# Nanobody mutations against a Eubacteriales helix-turn-helix protein

Target, a helix-turn-helix protein from Eubacteriales: MNMNDILRNKRKALNLTQEQVASYLGITAPAVNKWEKGLSCPDITLLPALARLLKTDPNTLLCFEENLSDQEIGVFLNEVSTAIKSDSFQRGFFLAMEQIREYPRCGKLKHSLALVLEGGLLTANLTEDECQKFTLQIDRL

Starting nanobody, numbered sequentially rather than by an antibody scheme: EVQLVESGGGLVQTGDSLRLSCAASGSTDGIDAVAWFRQAPGKQRELVARVVLDIWAEYADFAKVRFTISRDTAKQTVYLQMSSLRPEDTAVYYCAVLQDRKYYWGQGTQVTVSS

Folding the sequences together gives this model.
């Protein structure tokens, strides 16, 4: 379901026909049509070539998201909050970015960390320039 | 925008319990965090407790054992249950919510704890 929509949308964005995709992959156009209708899935061995053709990556095609439990997210939030309180806002911000780098596809973690960091800015002893810089970085999350 | 009204403050004795309420009205969509702060005379406002996305709670050291923050989203009300109150808990208590990346504040409710 999600894969079939991604395949169709990426193909159309590049102005490729189903026949052109099939030719590139060495398969038939009806096979590509079945993929886009959700009637079948591409063989896993085709994913690298398909991702390359569609200018994307295999995780996007597979609709992979890194889902953390609420308890796991809470541990990460505690670590960042503790770092802000016991060390500095800058240390907490660095730790938050490292946690996001570890789980780049977990939207709930990113959203939760942004909220914790915004709260930390309210109590931090930062210059106006530092506050503005961090605010912009947090807003990108 | 959201509007907040605190209630439940008052004069109590050492050791008493008290529950503060904060009614949220107006535009209440997009509230990502709820909190209680307090400010004693001559001191800076300090965090008492905060809940983020209903998944994570943070308490000040003085509150960890004695106070509990909770939220009833159906009633759009935030609570602070305080127990074992001490004279140093005397302060104006403020409700706050984070909505659309901005903090909104109530006007506060006075809590006075006598010995």
């Amino acid at each position: 379901m999600n894969m079939n929509d991604i395949l169709r949308n990426k193909r159309k964005a590049l102005n490729l026909t189903q026949e052109q995709v099939a030719s590139y992959l060495g398969i038939t156009a009806p096979a590509v049509n079945k993929w886009e209708k959700g009637l079948s899935c591409p063989d896993i061995t085709l994913l690298p070539a398909l991702a390359r053709l569609l200018k994307t990556d295999p995780n996007t095609l597979l609709c992979f998201e890194e889902n953390l439990s609420d308890q796991e997210i809470g541990v990460f939030l505690n670590e960042v909050s503790t770092a802000i309180k016991s060390d500095s806002f800058q240390r907490g911000f660095f730790l938050a970015m490292e946690q996001i780098r570890e789980y780049p596809r977990c939207g709930k973690l990113k959203h939760s960390l942004a909220l914790v960091l915004e709260g930390g800015l309210l109590t931090a002893n930062l210059t106006e320039d530092e506050c503005q810089k961090f605010t912009l970085q947090i807003d990108r999350l | 925008e959201v509007q907040l009204v605190e209630s439940g403050g008052g004069l109590v004795q050492t050791g008493d319990s008290l529950r503060l309420s904060c009614a949220a009205s107006g535009s209440t969509d997009g509230i990502d965090a709820v909190a209680w702060f307090r400010q004693a005379p001559g001191k800076q406002r300090e965090l008492v407790a905060r809940v983020v996305l209903d998944i994570w709670a943070e308490y000040a050291d003085f509150a960890k054992v004695r106070f509990t923050i909770s939220r009833d989203t159906a009633k759009q009300t935030v609570y602070l249950q305080m127990s074992s109150l001490r004279p140093e808990d005397t302060a104006v208590y403020y409700c706050a919510v984070l909505q659309d990346r901005k903090y909104y504040w109530g006007q506060g409710t006075q809590v006075t704890v006598s010995s």

All structures and binding outcomes here were predicted by computer, not measured.

## Trial 1: R101D

Binder R101, in CDR3, formed salt bridges with target E118 and D139 and was mutated to aspartate. The variant was inferior by the score, so the starting design remained the parent sequence. It could not be placed reliably on the target. The charge reversal probably turned attraction to two acidic side chains into repulsion.

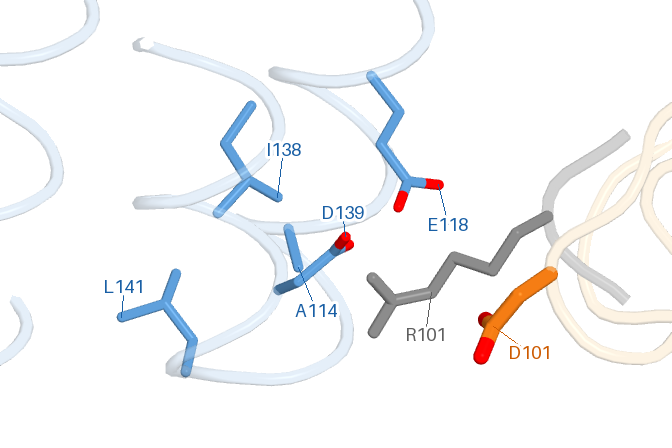
R101D near target A114, E118, I138, D139 and L141, with the old side chain gray, the new one orange and target residues blue. Dashes in these pictures mark polar contacts in a single prediction; the text counts only contacts that most of the models share.

## Trial 2: R101K

The same salt-bridging arginine was changed to lysine. Predicted stability was about the same, and the parent sequence kept R101. K101 only grazed target E118 and D139, which suggested that a positive charge near this acidic patch mattered more than exact salt-bridge geometry.

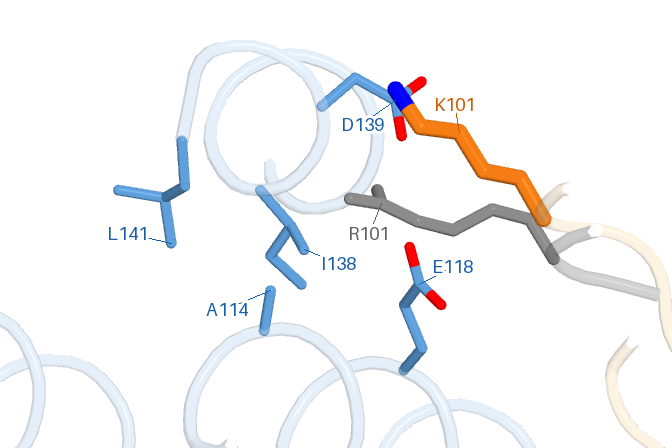
R101K beside target A114, E118, I138, D139 and L141.

## Trial 3: D29S, W56F and D100G

The binder received D29S in CDR1, W56F in CDR2 and D100G in CDR3. Neither aspartate had a steady target contact, whereas W56 lay against target G74, L77, N78, S81 and V116 and hydrogen-bonded to N78.

Together the mutations were predicted to destabilize the complex, and they were dropped. No dependable binding arrangement emerged. Phenylalanine is smaller than tryptophan and lacks its hydrogen-bond donor, making W56F a plausible cause, but this trial could not separate the three changes.

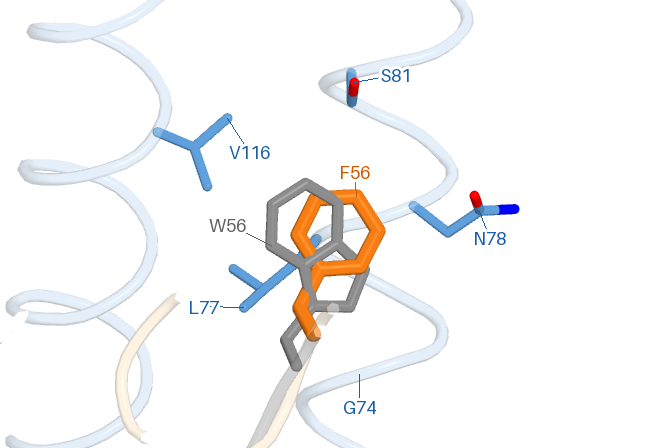
W56F among target G74, L77, N78, S81 and V116.

## Trial 4: D32V

Binder D32, a CDR1 residue resting against target L115, became valine. By the score this was inferior to the parent sequence, and D32 stayed. The modelled pose was too uncertain to give new contacts. Valine might seem a natural partner for leucine, but the position may have needed a polar group, or the branched side chain may have distorted the loop.

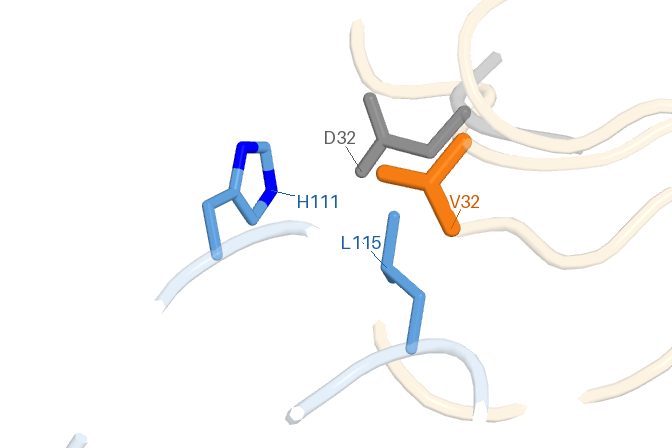
D32V, laid onto the parent sequence's pose, with target H111 and L115.

## Trial 5: W56S

Binder W56, which spanned target G74, L77, N78, S81 and V116, was replaced by serine with no other change. The mutation was predicted to destabilize the complex and was discarded. The variant had no well-defined position on the target. Serine was probably too small to cover this helical surface or to reproduce the indole's hydrogen bond to target N78.

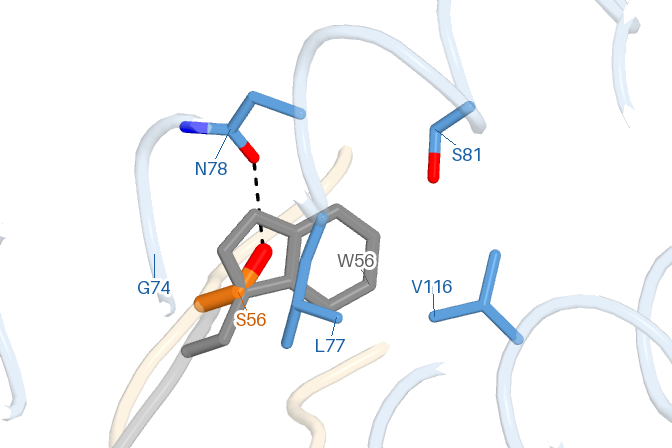
W56S with target G74, L77, N78, S81 and V116.

## Trial 6: Y59D

In CDR2, binder Y59 made only glancing contact with target K85 and was mutated to aspartate. This variant was superior by the score and became the parent sequence. D59 remained just as marginal to K85, so direct contacts did not explain the gain. Longer-range attraction between the new carboxylate and the lysine was one possibility.

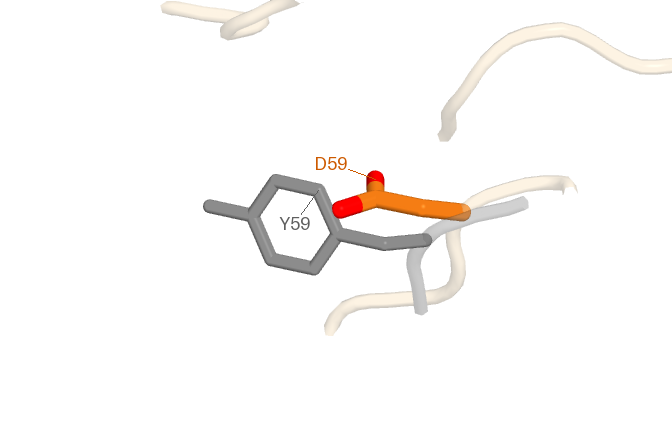
Y59D, with no target residue close enough to be drawn.

## Trial 7: R50P

Proline replaced binder R50, a CDR2 residue that hydrogen-bonded to the backbone of target V116 and lay over G119. A large destabilization of the complex was predicted, and the mutation was rejected. No trustworthy pose was obtained. Proline could not supply arginine's reach or hydrogen bond, and its rigid ring may also have disturbed the strand leading into the loop.

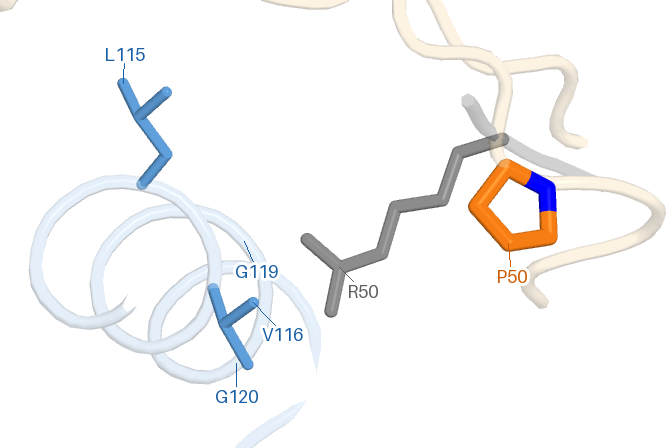
R50P, laid onto the parent sequence's pose, near target L115, V116, G119 and G120.

## Trial 8: Y103M

Binder Y103 in CDR3, which covered target G119 and L122, was changed to methionine. The result was inferior by the score, leaving the parent sequence as it was. New contacts could not be assigned with confidence. Glycine leaves an exposed, shallow spot on a helix, and a flat ring probably suited that spot better than a flexible chain.

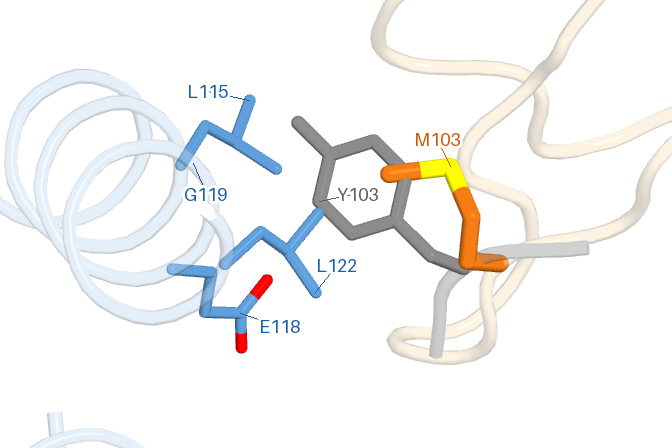
Y103M facing target L115, E118, G119 and L122.

## Trial 9: A57E, D100G and Y103W

A57E in the binder's CDR2 was combined with D100G and Y103W in CDR3. Of the old residues, only Y103 consistently touched the target, at G119 and L122. The combination was predicted to stabilize the complex, and all three mutations entered the parent sequence.

W103 kept the tyrosine's contacts and added a hydrogen bond to the backbone of target E118, while binder L98 also came against E118. E57 and G100 made no lasting contact. The larger ring offered a reasonable explanation, but effects of the other mutations on charge or loop flexibility could not be excluded.

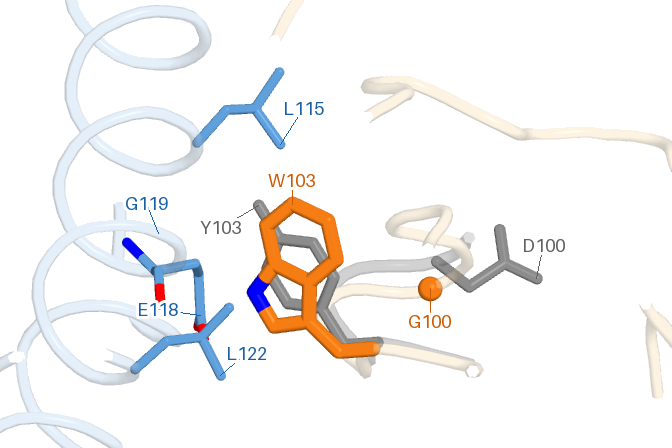
Y103W and D100G with target L115, E118, G119 and L122.

## Trial 10: R50Q

Binder R50, still bonded to the target V116 backbone and touching G119, was mutated to glutamine. The score rated this variant inferior, and arginine was retained. Q50 had no persistent contact with the target. Although glutamine can donate hydrogen bonds, it was probably too short to bridge the gap.

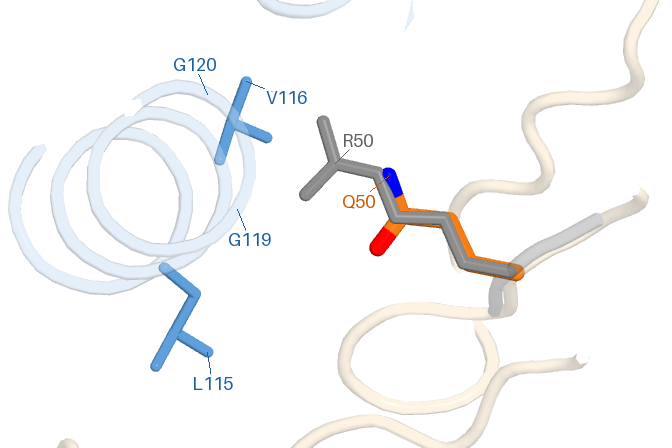
R50Q opposite target L115, V116, G119 and G120.

## Trial 11: D59P

Binder D59, which only brushed target K85, became proline. This was far inferior by the score and was not kept. P59 brushed K85 in much the same way, so the contacts left the loss unexplained. Proline removes a backbone NH and restricts backbone angles, and it may have distorted the segment carrying binder W56 and E58.

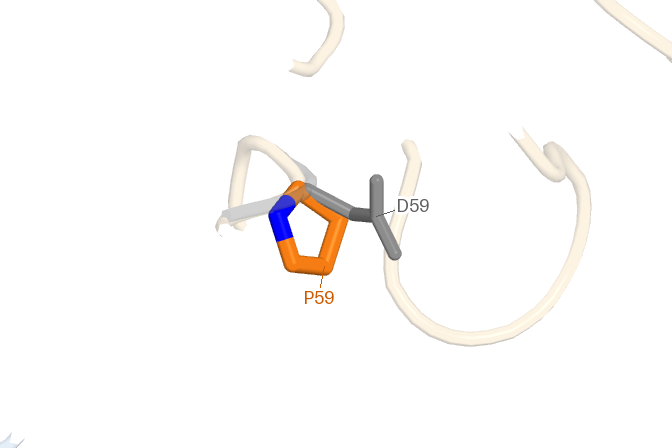
D59P, with no target residue near enough to appear.

## Trial 12: A33L

Leucine was introduced at binder A33, a CDR1 position with no steady target contact. The mutation was predicted to stabilize the complex and joined the parent sequence. L33 reached target L115. Elsewhere, binder D32 gained a hydrogen bond to target H111, and binder R50 lost its contact with target G119. The gain probably came from filling a gap with a hydrophobic side chain, perhaps helped by the new hydrogen bond.

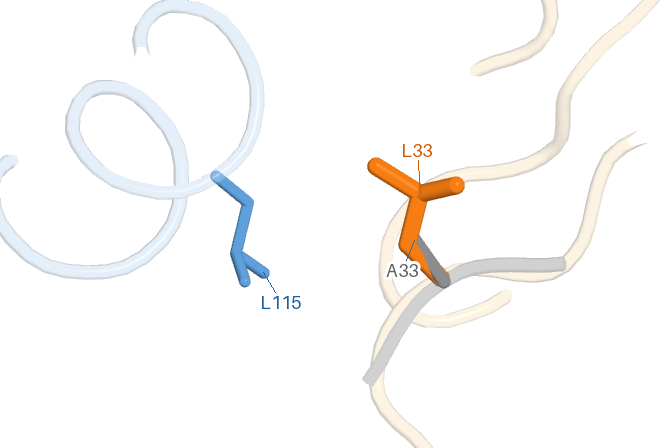
A33L next to target L115.

## Trial 13: D29A

Binder D29, also in CDR1 and without a regular partner on the target, was changed to alanine. The score was essentially unmoved, and the parent sequence kept D29. A29 likewise made no steady contact, suggesting that this side chain contributed little to the interface.

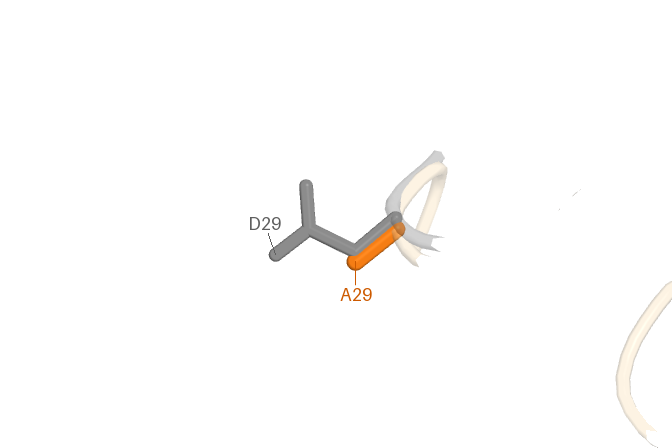
D29A, with no target residue within drawing distance.

## Trial 14: L98A

Binder L98 in CDR3 sat against target L115 and E118 and was shortened to alanine. The variant proved superior by the score and was adopted as the parent sequence.

A98 scarcely reached L115, and contacts shifted across the interface. Binder framework residue F37 moved from target L122 to T123, binder R50 settled against target V116, and binder L53 gained target K108. Binder D32 and V52 both lost contact with target L115. With binder L33 already against L115, removing a second bulky leucine may have relieved crowding and let the nanobody seat differently.

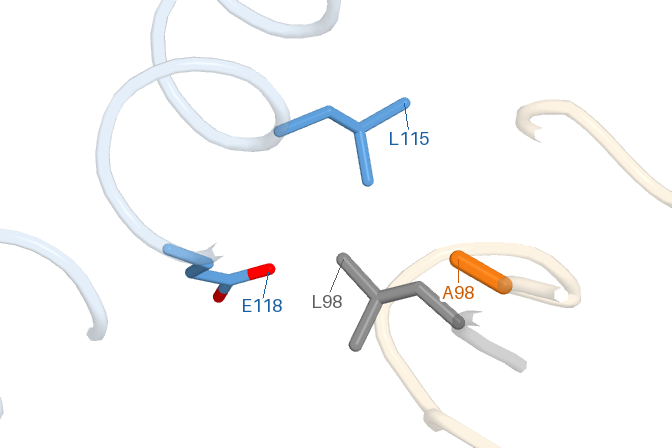
L98A beside target L115 and E118.

## Trial 15: R50W

Binder R50, now lying against target V116 as well as bonding to its backbone, was mutated to tryptophan. The complex was predicted to be about as stable as before, so R50 stayed. W50 contacted target V116 and G119 without the backbone hydrogen bond. Binder W56 lost its hydrogen bond to target N78, while binder K64 was no longer close to the like charge of target K85. Broader packing and reduced repulsion may have offset the lost bonds.

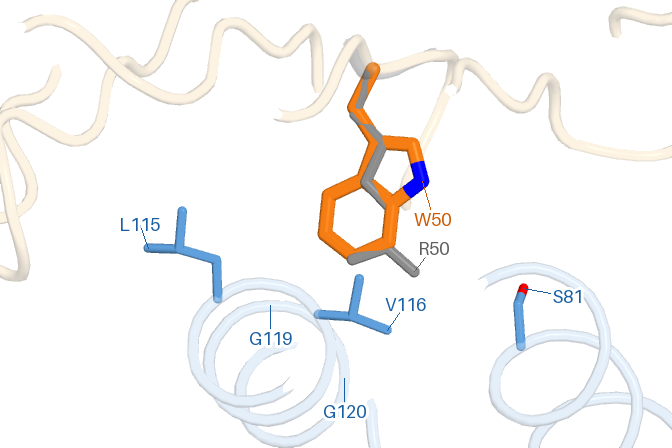
R50W among target S81, L115, V116, G119 and G120.

## The final design and what the predictions favor

The best design came from trial 14 and carried A33L, A57E, Y59D, L98A, D100G and Y103W. It was far superior to the starting nanobody by the score, and its interface was predicted with confidence.

Final sequence: EVQLVESGGGLVQTGDSLRLSCAASGSTDGIDLVAWFRQAPGKQRELVARVVLDIWEEDADFAKVRFTISRDTAKQTVYLQMSSLRPEDTAVYYCAVAQGRKWYWGQGTQVTVSS

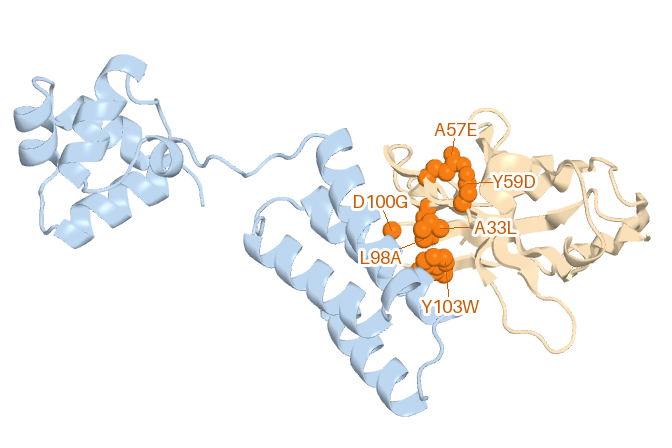
The whole final complex, with the target pale blue, the binder pale orange and side chains that differ from the start as orange spheres.

The predictions favor large aromatic side chains against this target's helices. Binder W56 covered the surface around target G74, L77 and V116 and hydrogen-bonded to N78. Binder W103, introduced alongside two other mutations, covered target G119 and L122 and hydrogen-bonded to E118. Binder position 50 appears to need a side chain long enough to reach target V116, with arginine and tryptophan doing about equally well.

At binder position 101, the predictions favor a positive charge, arginine or lysine, facing the acidic patch around target E118. Near target L115 they favor leucine at binder position 33 together with a small residue at 98, with binder D32 kept as a polar partner for target H111. Binder V52, L53 and I55 supplied further packing, as did framework F37 and W105, and binder E58 formed a salt bridge with target K85, but none of these was tested by mutation.

The binder changes that the predictions disfavor are an acidic residue at 101, serine at 56, methionine at 103, valine at 32, glutamine at 50 and, most strongly, proline at 50 or 59.